Student: The target is the DNA starvation/stationary phase protection protein from Bacillales. Its site is a mostly helical surface bordered by loops, mixing aromatic and charged side chains.

Target sequence: MAIEHAHSHRHPEESAAITLNHLVANLGVLYVKLHQYHWHVKGPHFFTLHAKFEELYNDTTGYFDSFAERLLQLGERPYSTLQEFNEHAFIKEEVYQQEIHADKMVEDLVNDYRAIRDYTVKGIELAGNEGDTVTEDMLIEYKNNLDFQLWNLQAYLGKDATEGE

Starting 74-residue minibinder: ESEEEREERRLRRILRQAAKNVGEELSSAEEDEVVGSGMTIIELLEAYAEIRRSSSSSSLSLLERLREFRRRRR

Co-folded model of the target and the binder:
């Protein structure tokens, strides 16, 4: 038996912890993006959307903090600078240089929330596989919240919750 | 829907978001290439982070850079 298999089974970066850290980065970006929309929204639904975007960034702040603190509980280092958020987030942000219609703001958020939801589901699977029942529970609760927010945002657009999935 | 189909759908969604973030829009054929390669979501995000860090003067598309990332990691 001359050759040992030196190769790890594990893809080095598939873990619940990596997923949490990607969520931290994306929620850091989303927080800023929701403030941008909160400040700039105009139109007949201003009062409702101005309030809704504030509700959403307060909600986002809670999960952002919870996931970063969970990483610390696991002995991991959360991303904690704007540079790290930018490098690891898939959520698009843009400088506000021209008017964005309120409906486009909401459509863009639906796309962001769906991507975050899909990544959260991956994190649930990984945490479950690792036996990390606490992280799994936290991510399931977040997924429930994301489904609620997606229903609301889609309803604003006149759509059923799963339309365009 | 099978677990493979759910994972594929998730990968495509995240890939589209990453492409938009670098100013690109992938065709269905380009998405199919990434999916067919066996790239995982986490592998995609690792490649994407590397691309963001080294950003400066490359003229390569996101897909070309993903191909290069996978080639180096084989």
């Amino acid at each position: 038996m001359a050759i040992e298999h030196a190769h790890s089974h594990r893809h080095p970066e598939e873990s619940a912890a990596i997923t949490l850290n990607h969520l931290v980065a994306n929620l850091g970006v989303l927080y800023v993006k929701l403030h941008q929309y909160h400040w700039h929204v105009k139109g007949p639904h201003f009062f409702t959307l101005h309030a809704k975007f504030e509700e959403l960034y307060n909600d986002t702040t809670g999960y952002f903090d919870s996931f970063a603190e969970r990483l610390l509980q696991l002995g991991e280092r959360p991303y904690s600078t704007l540079q790290e958020f930018n490098e690891h987030a898939f959520i698009k942000e843009e400088v506000y240089q021209q008017e964005i219609h309120a409906d486009k703001m909401v459509e863009d958020l639906v796309n962001d929330y769906r991507a975050i939801r899909d990544y959260t589901v991956k994190g649930i699977e990984l945490a479950g596989n690792e036996g990390d029942t606490v992280t799994e529970d936290m991510l399931i609760e977040y997924k429930n919240n994301l489904d609620f927010q997606l229903w609301n945002l889609q309803a604003y657009l006149g759509k059923d919750a799963t339309e365009g999935e | 829907e099978s677990e493979e189909e759910r994972e594929e759908r998730r990968l495509r969604r995240i890939l589209r978001q990453a492409a938009k973030n670098v100013g690109e829009e992938l065709s269905s054929a380009e998405e199919d290439e990434v999916v067919g390669s066996g790239m995982t979501i986490i592998e995609l995000l690792e490649a994407y982070a590397e691309i963001r860090r080294s950003s400066s003067s490359s003229s390569l598309s996101l897909l070309e850079r993903l191909r290069e990332f996978r080639r180096r990691r084989r």

Tutor: All structures and binding changes here are computed predictions, not measurements. Each round mutates the parent sequence, meaning the best binder so far.

Student: Would you expect I42K+A49M to loosen the binder's hold?

Tutor: Yes, the predicted hold is far looser. In the parent's helix 3, Ile42 rests against target Glu14 and Tyr119, and Ala49 against target His88. The variant has no reliable placement. Burying a charge beside Tyr119 may be costly, but either mutation could be responsible.

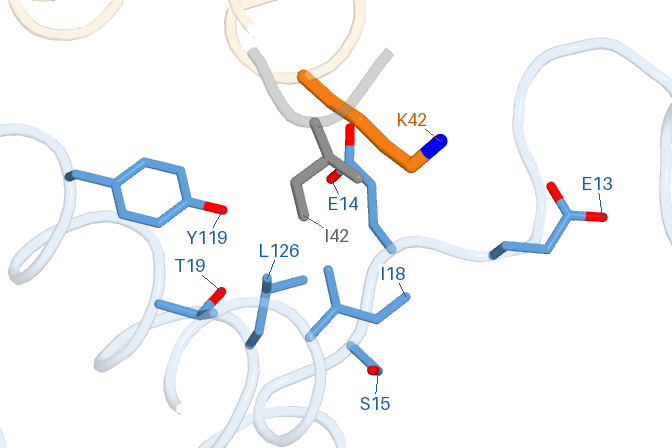
I42K near target Glu14 and Tyr119, with the old side chain gray, the new one orange and target residues blue. Each close-up shows one of several predicted models, with close polar atoms joined by dashes; the description keeps to bonds found in a majority of the models.

Student: Is binding preserved in the R52Q variant?

Tutor: No, predicted binding is reduced. Arg52, on binder helix 3, lies against target Asn86 and Glu87 and hydrogen-bonds to Asn86. Glutamine only grazes them, probably for lack of reach.

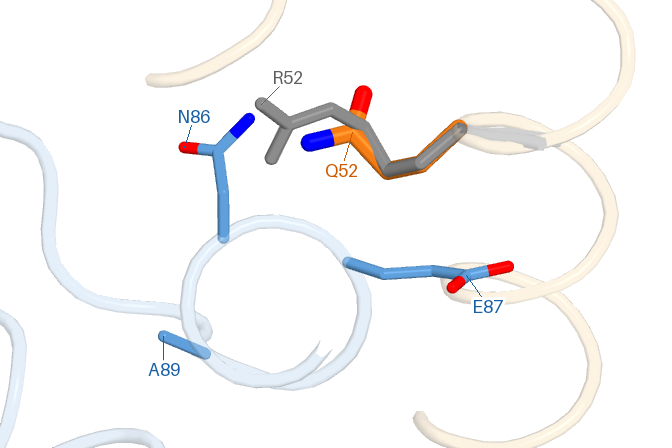
R52Q beside target Asn86, Glu87 and Ala89.

Student: What is the expected outcome of L45F+R52Q?

Tutor: Probably greatly diminished binding, with no dependable pose. Binder Leu45 nestles among target His22, Phe90 and Tyr119. R52Q alone costs less, which suggests that phenylalanine adds harm, perhaps by crowding those rings.

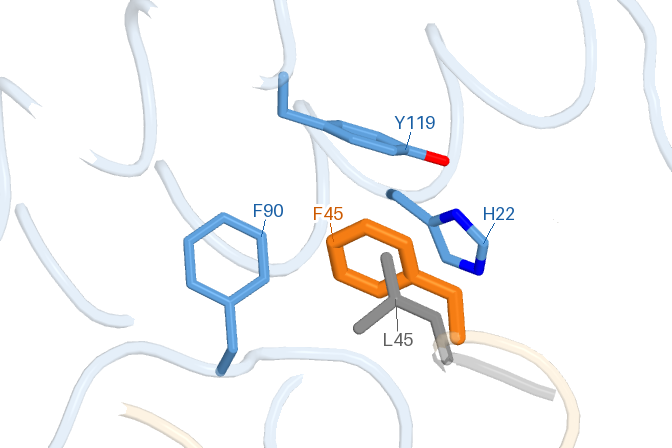
L45F overlaid on the parent's pose, with target His22, Phe90 and Tyr119.

Student: Would E3Q+T40I+Y48D loosen the hold?

Tutor: Yes, sharply in the prediction, which leaves the binder's position uncertain. In the parent, Glu3 of helix 1 sits near the target's like-charged Glu125, loop residue Thr40 hydrogen-bonds to target Glu14, and Tyr48 of helix 3 brushes target Glu87, Ala89 and Phe90. Isoleucine lacks threonine's hydroxyl and aspartate might repel Glu87, but the effects can't be separated.

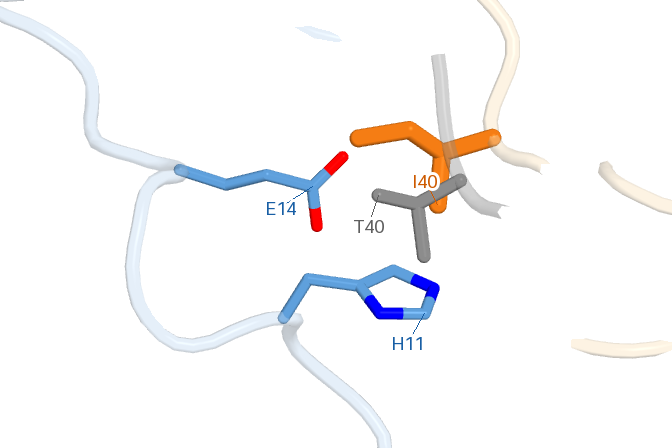
T40I near target His11 and Glu14.

Student: Is binding preserved with R13Y+Q17M+A49N?

Tutor: No, it's predicted to fall steeply, and no trustworthy complex emerges. On binder helix 1, Arg13 forms salt bridges with target Asp118 and Glu165, while Gln17 hydrogen-bonds to target Asp112. Losing those polar links may hurt, as may replacing the alanine against target His88.

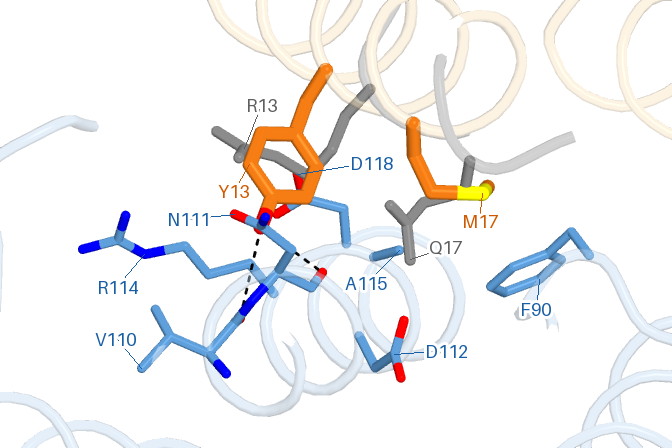
R13Y+Q17M with target Phe90, Asp112, Arg114 and Asp118.

Student: What should we expect from I42F+E68D+R73N?

Tutor: Probably improved binding, so this becomes the parent sequence. Binder Phe42 keeps isoleucine's contacts with target Glu14 and Tyr119 and also reaches Ile18, Lys122 and Leu126. Binder Arg53 loses its salt bridge to target Glu87. Positions 68 and 73, on helix 4, make no lasting target contact, so a ring filling a hydrophobic hollow is the likeliest explanation, though it isn't tested alone.

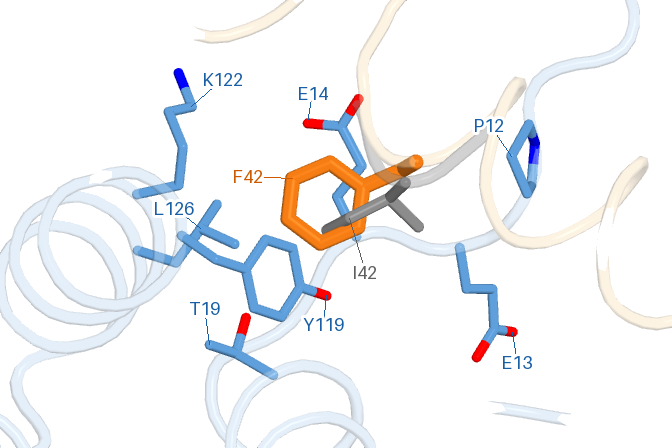
I42F among target Glu14, Tyr119, Lys122 and Leu126.

Student: Would you expect K20D+R70S to loosen the hold?

Tutor: No, the modelled hold is about unchanged, and the parent stays. On helix 1, Lys20 skims target Lys92, whereas Asp20 forms a salt bridge with it. Binder Glu7 meanwhile loses its bridge to target Lys122, possibly cancelling the gain. Position 70 has no persistent contact either way.

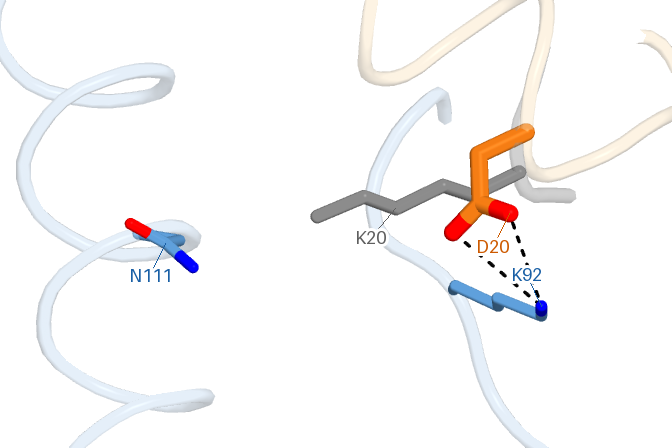
K20D beside target Lys92 and Asn111.

Student: Does R52V preserve binding?

Tutor: No, computed binding is reduced. Valine still touches target Glu87 but gives up arginine's packing and hydrogen bond with Asn86, and the return of binder Arg53's salt bridge doesn't compensate. As with glutamine, the shorter side chain seems unable to engage Asn86.

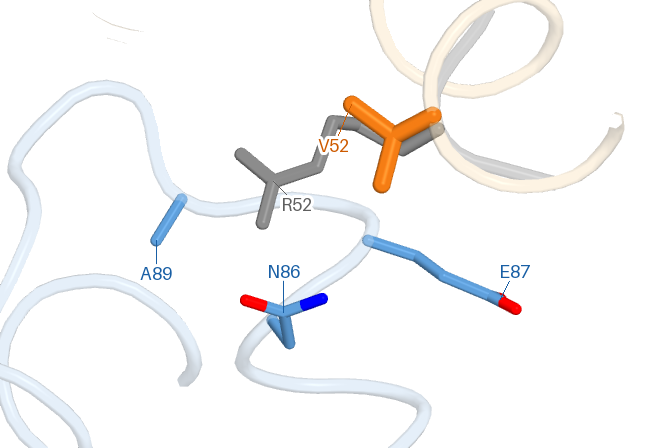
R52V with target Asn86, Glu87 and Ala89.

Student: What is the expected outcome of F42V+R70L?

Tutor: Probably diminished binding, despite new contacts elsewhere. Binder Val42 retains only target Glu14, letting go of Ile18, Tyr119, Lys122 and Leu126. Since position 70 remains uninvolved, this supports the idea that the hollow favors a large hydrophobic group.

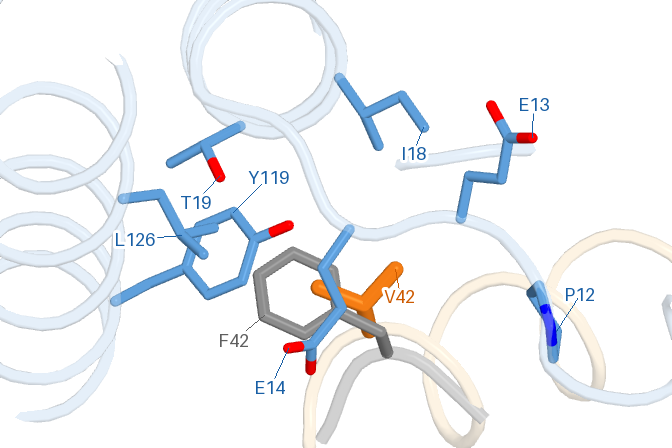
F42V among target Glu14, Ile18, Tyr119 and Leu126.

Student: Would A18Q+R72F loosen the hold?

Tutor: Yes, the predicted hold weakens greatly, with no convincing placement. Ala18, on binder helix 1, lightly touches target Phe90, while Arg72 on helix 4 has no stable partner on the target. Glutamine may fit poorly beside that ring, but the contacts don't settle the cause.

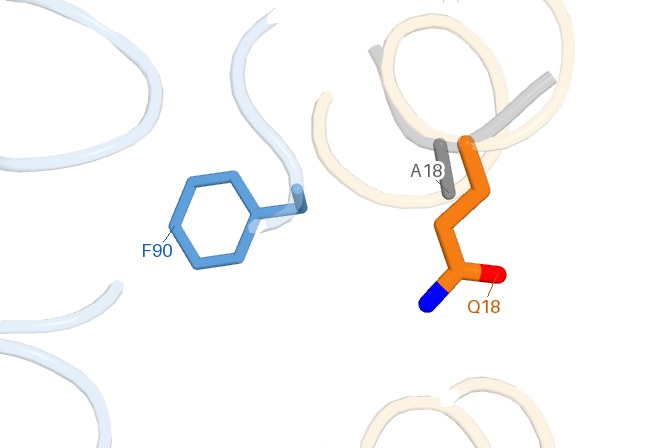
A18Q overlaid on the parent's pose, beside target Phe90.

Student: Is binding preserved in the N21Y variant?

Tutor: No, it's predicted to be much reduced. Asn21, on binder helix 1, hydrogen-bonds to the backbone of target Ile91 and leans on Lys92. Tyrosine bonds to target Asn86 instead and lies across Phe90, Ile91 and Lys92, while binder Arg52 loses contact with target Glu87. These shifts don't readily explain so large a drop, and they show that extra contacts need not help.

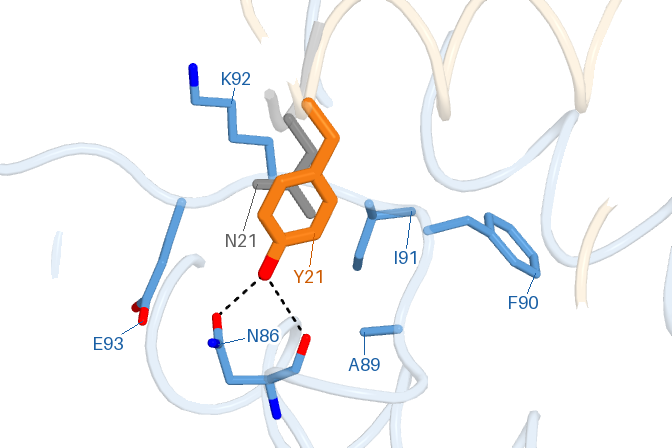
N21Y near target Asn86, Phe90, Ile91 and Lys92.

Student: What do you expect from Q17N+A18V+E43L?

Tutor: Probably unchanged binding, so the parent is kept. The shorter Asn17 loses the hydrogen bond to target Asp112, Val18 grazes target Phe90 as alanine does, and Leu43 on helix 3 keeps glutamate's contact with target Pro12. New hydrogen bonds from binder Lys20 and Asn21 to target Lys92 may offset the loss.

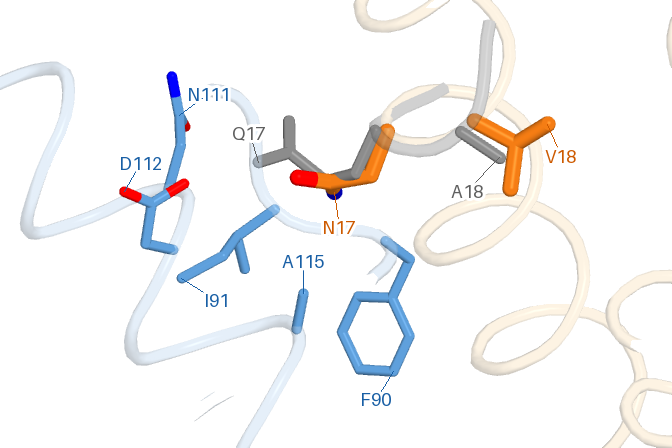
Q17N+A18V with target Phe90, Asn111 and Asp112.

Student: Would you expect R10W+A18V to loosen the hold?

Tutor: No, it's predicted to tighten it, and both mutations join the parent sequence. On helix 1, Arg10 rests on target Asp118 and Val121 and pairs with Glu125. Trp10 spreads across these and Lys122, while binder Arg6 takes over the Glu125 salt bridge. Val18 still only brushes target Phe90, so the broad indole ring is the more plausible contributor, though this round doesn't isolate it.

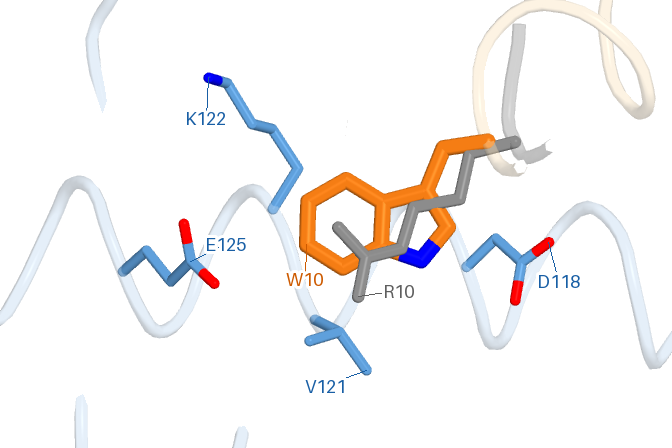
R10W beside target Asp118, Val121, Lys122 and Glu125.

Student: Is binding preserved with E7M+R9L?

Tutor: No, modelled binding drops heavily and the pose becomes unreliable. On the parent's helix 1, Glu7 forms a salt bridge with target Lys122, and Arg9 with target Asp118. Nonpolar replacements can make neither, which may explain the result, although their shares are unknown.

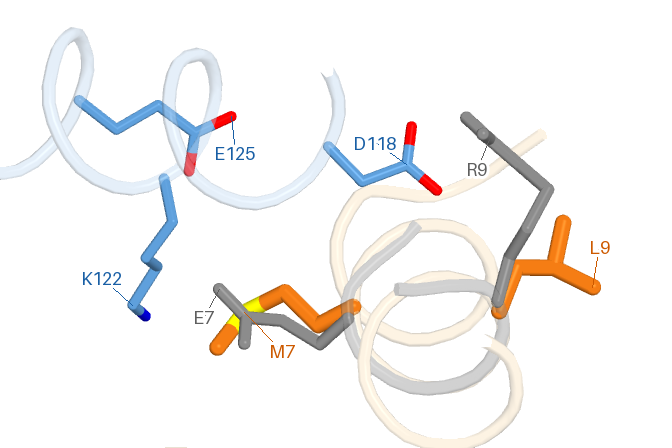
E7M+R9L near target Asp118, Lys122 and Glu125.

Student: What is the expected outcome of Y48K?

Tutor: Probably greatly improved binding, and it is carried forward. Binder Tyr48 only skims target Ala89 and Phe90, whereas Lys48 hydrogen-bonds to the backbone of target Asn86, Glu87 and Ala89. A target helix ends there, and the exposed carbonyl oxygens at such an end should suit lysine's positive tip. Some helix 1 contacts also shift, but this mutation is the only change in sequence.

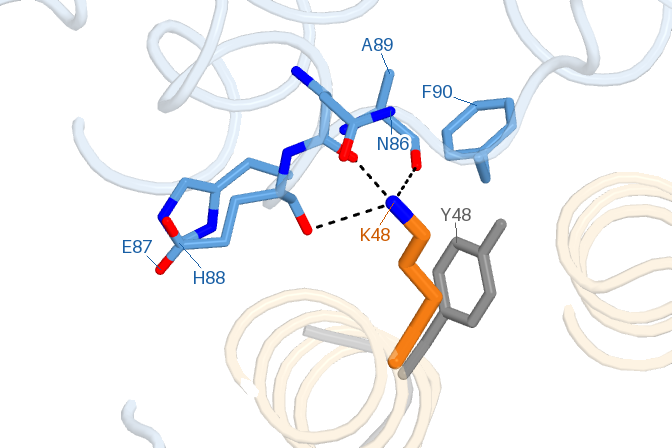
Y48K with target Asn86, Glu87, Ala89 and Phe90.

Student: Would W10F+K20Q+L45R loosen the hold?

Tutor: Yes, the computed hold is far looser, with no credible docking. Phenylalanine offers less surface than binder Trp10, glutamine replaces the lysine lying against target Lys92, and arginine puts a charge where Leu45 meets target His22, Phe90 and Tyr119. That charge is my main suspect, but only by inference.

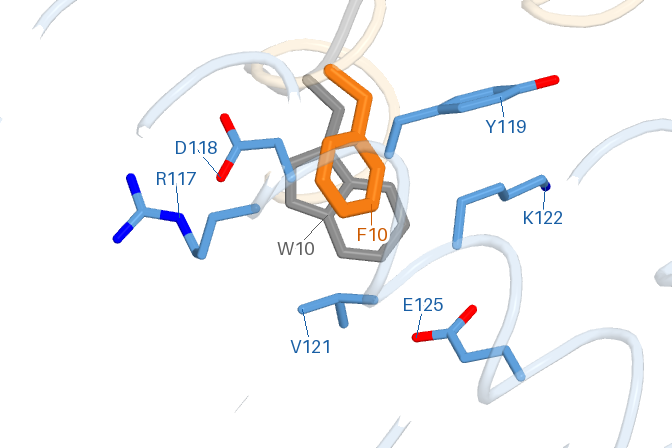
W10F overlaid on the parent's pose, with target Asp118, Val121, Lys122 and Glu125.

Student: Is binding preserved in the I14A+L45V variant?

Tutor: No, it's predicted to be greatly reduced. Ile14, on binder helix 1, presses against target Phe90 and Tyr119, while alanine holds neither. Binder Val45 keeps target His22 and Tyr119 but loses Phe90. Together the smaller side chains probably leave the hydrophobic center underfilled.

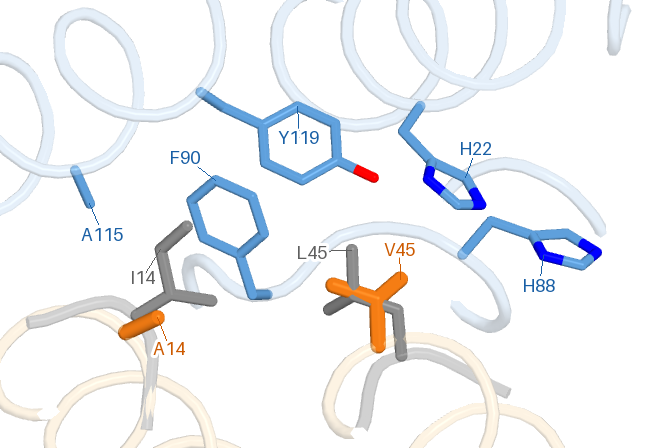
I14A+L45V around target His22, Phe90 and Tyr119.

Student: Which design comes out best overall?

Tutor: The one carrying R10W+A18V+I42F+Y48K+E68D+R73N. It is predicted to bind far better than the start, with a confidently modelled interface.

Its sequence: ESEEEREERWLRRILRQVAKNVGEELSSAEEDEVVGSGMTIFELLEAKAEIRRSSSSSSLSLLERLRDFRRRNR

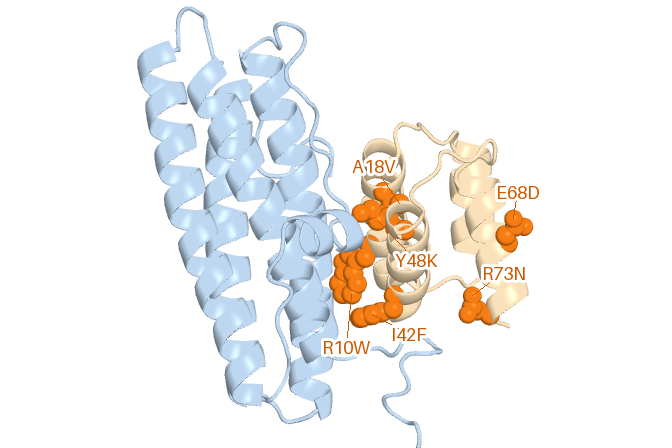
The final complex, with the target pale blue, the binder pale orange and side chains that differ from the start as orange spheres.

Student: So what does this target want from a binder?

Tutor: The predictions favor a hydrophobic center supplied by helices 1 and 3, with medium-sized aliphatic Ile14 and Leu45 against target Phe90 and Tyr119. Nearby they favor large rings: Phe42 reaching target Ile18 and Leu126, and Trp10 covering target Val121 and Lys122.

At the edge, they favor long, positive side chains, with Lys48 meeting the backbone of target Asn86, Glu87 and Ala89, and Arg52 reaching Asn86. They also favor keeping the small, polar Asn21 beside target Ile91 and, less certainly, the salt bridges from Glu7 to target Lys122 and from Arg13 to target Asp118 and Glu165.

Single mutations argue against shortening binder position 52 or putting tyrosine at 21. Combined mutations suggest avoiding positive charge at 42 or 45, a ring at 45, smaller residues at 14, 42 or 45, and stripping helix 1 of its salt bridges.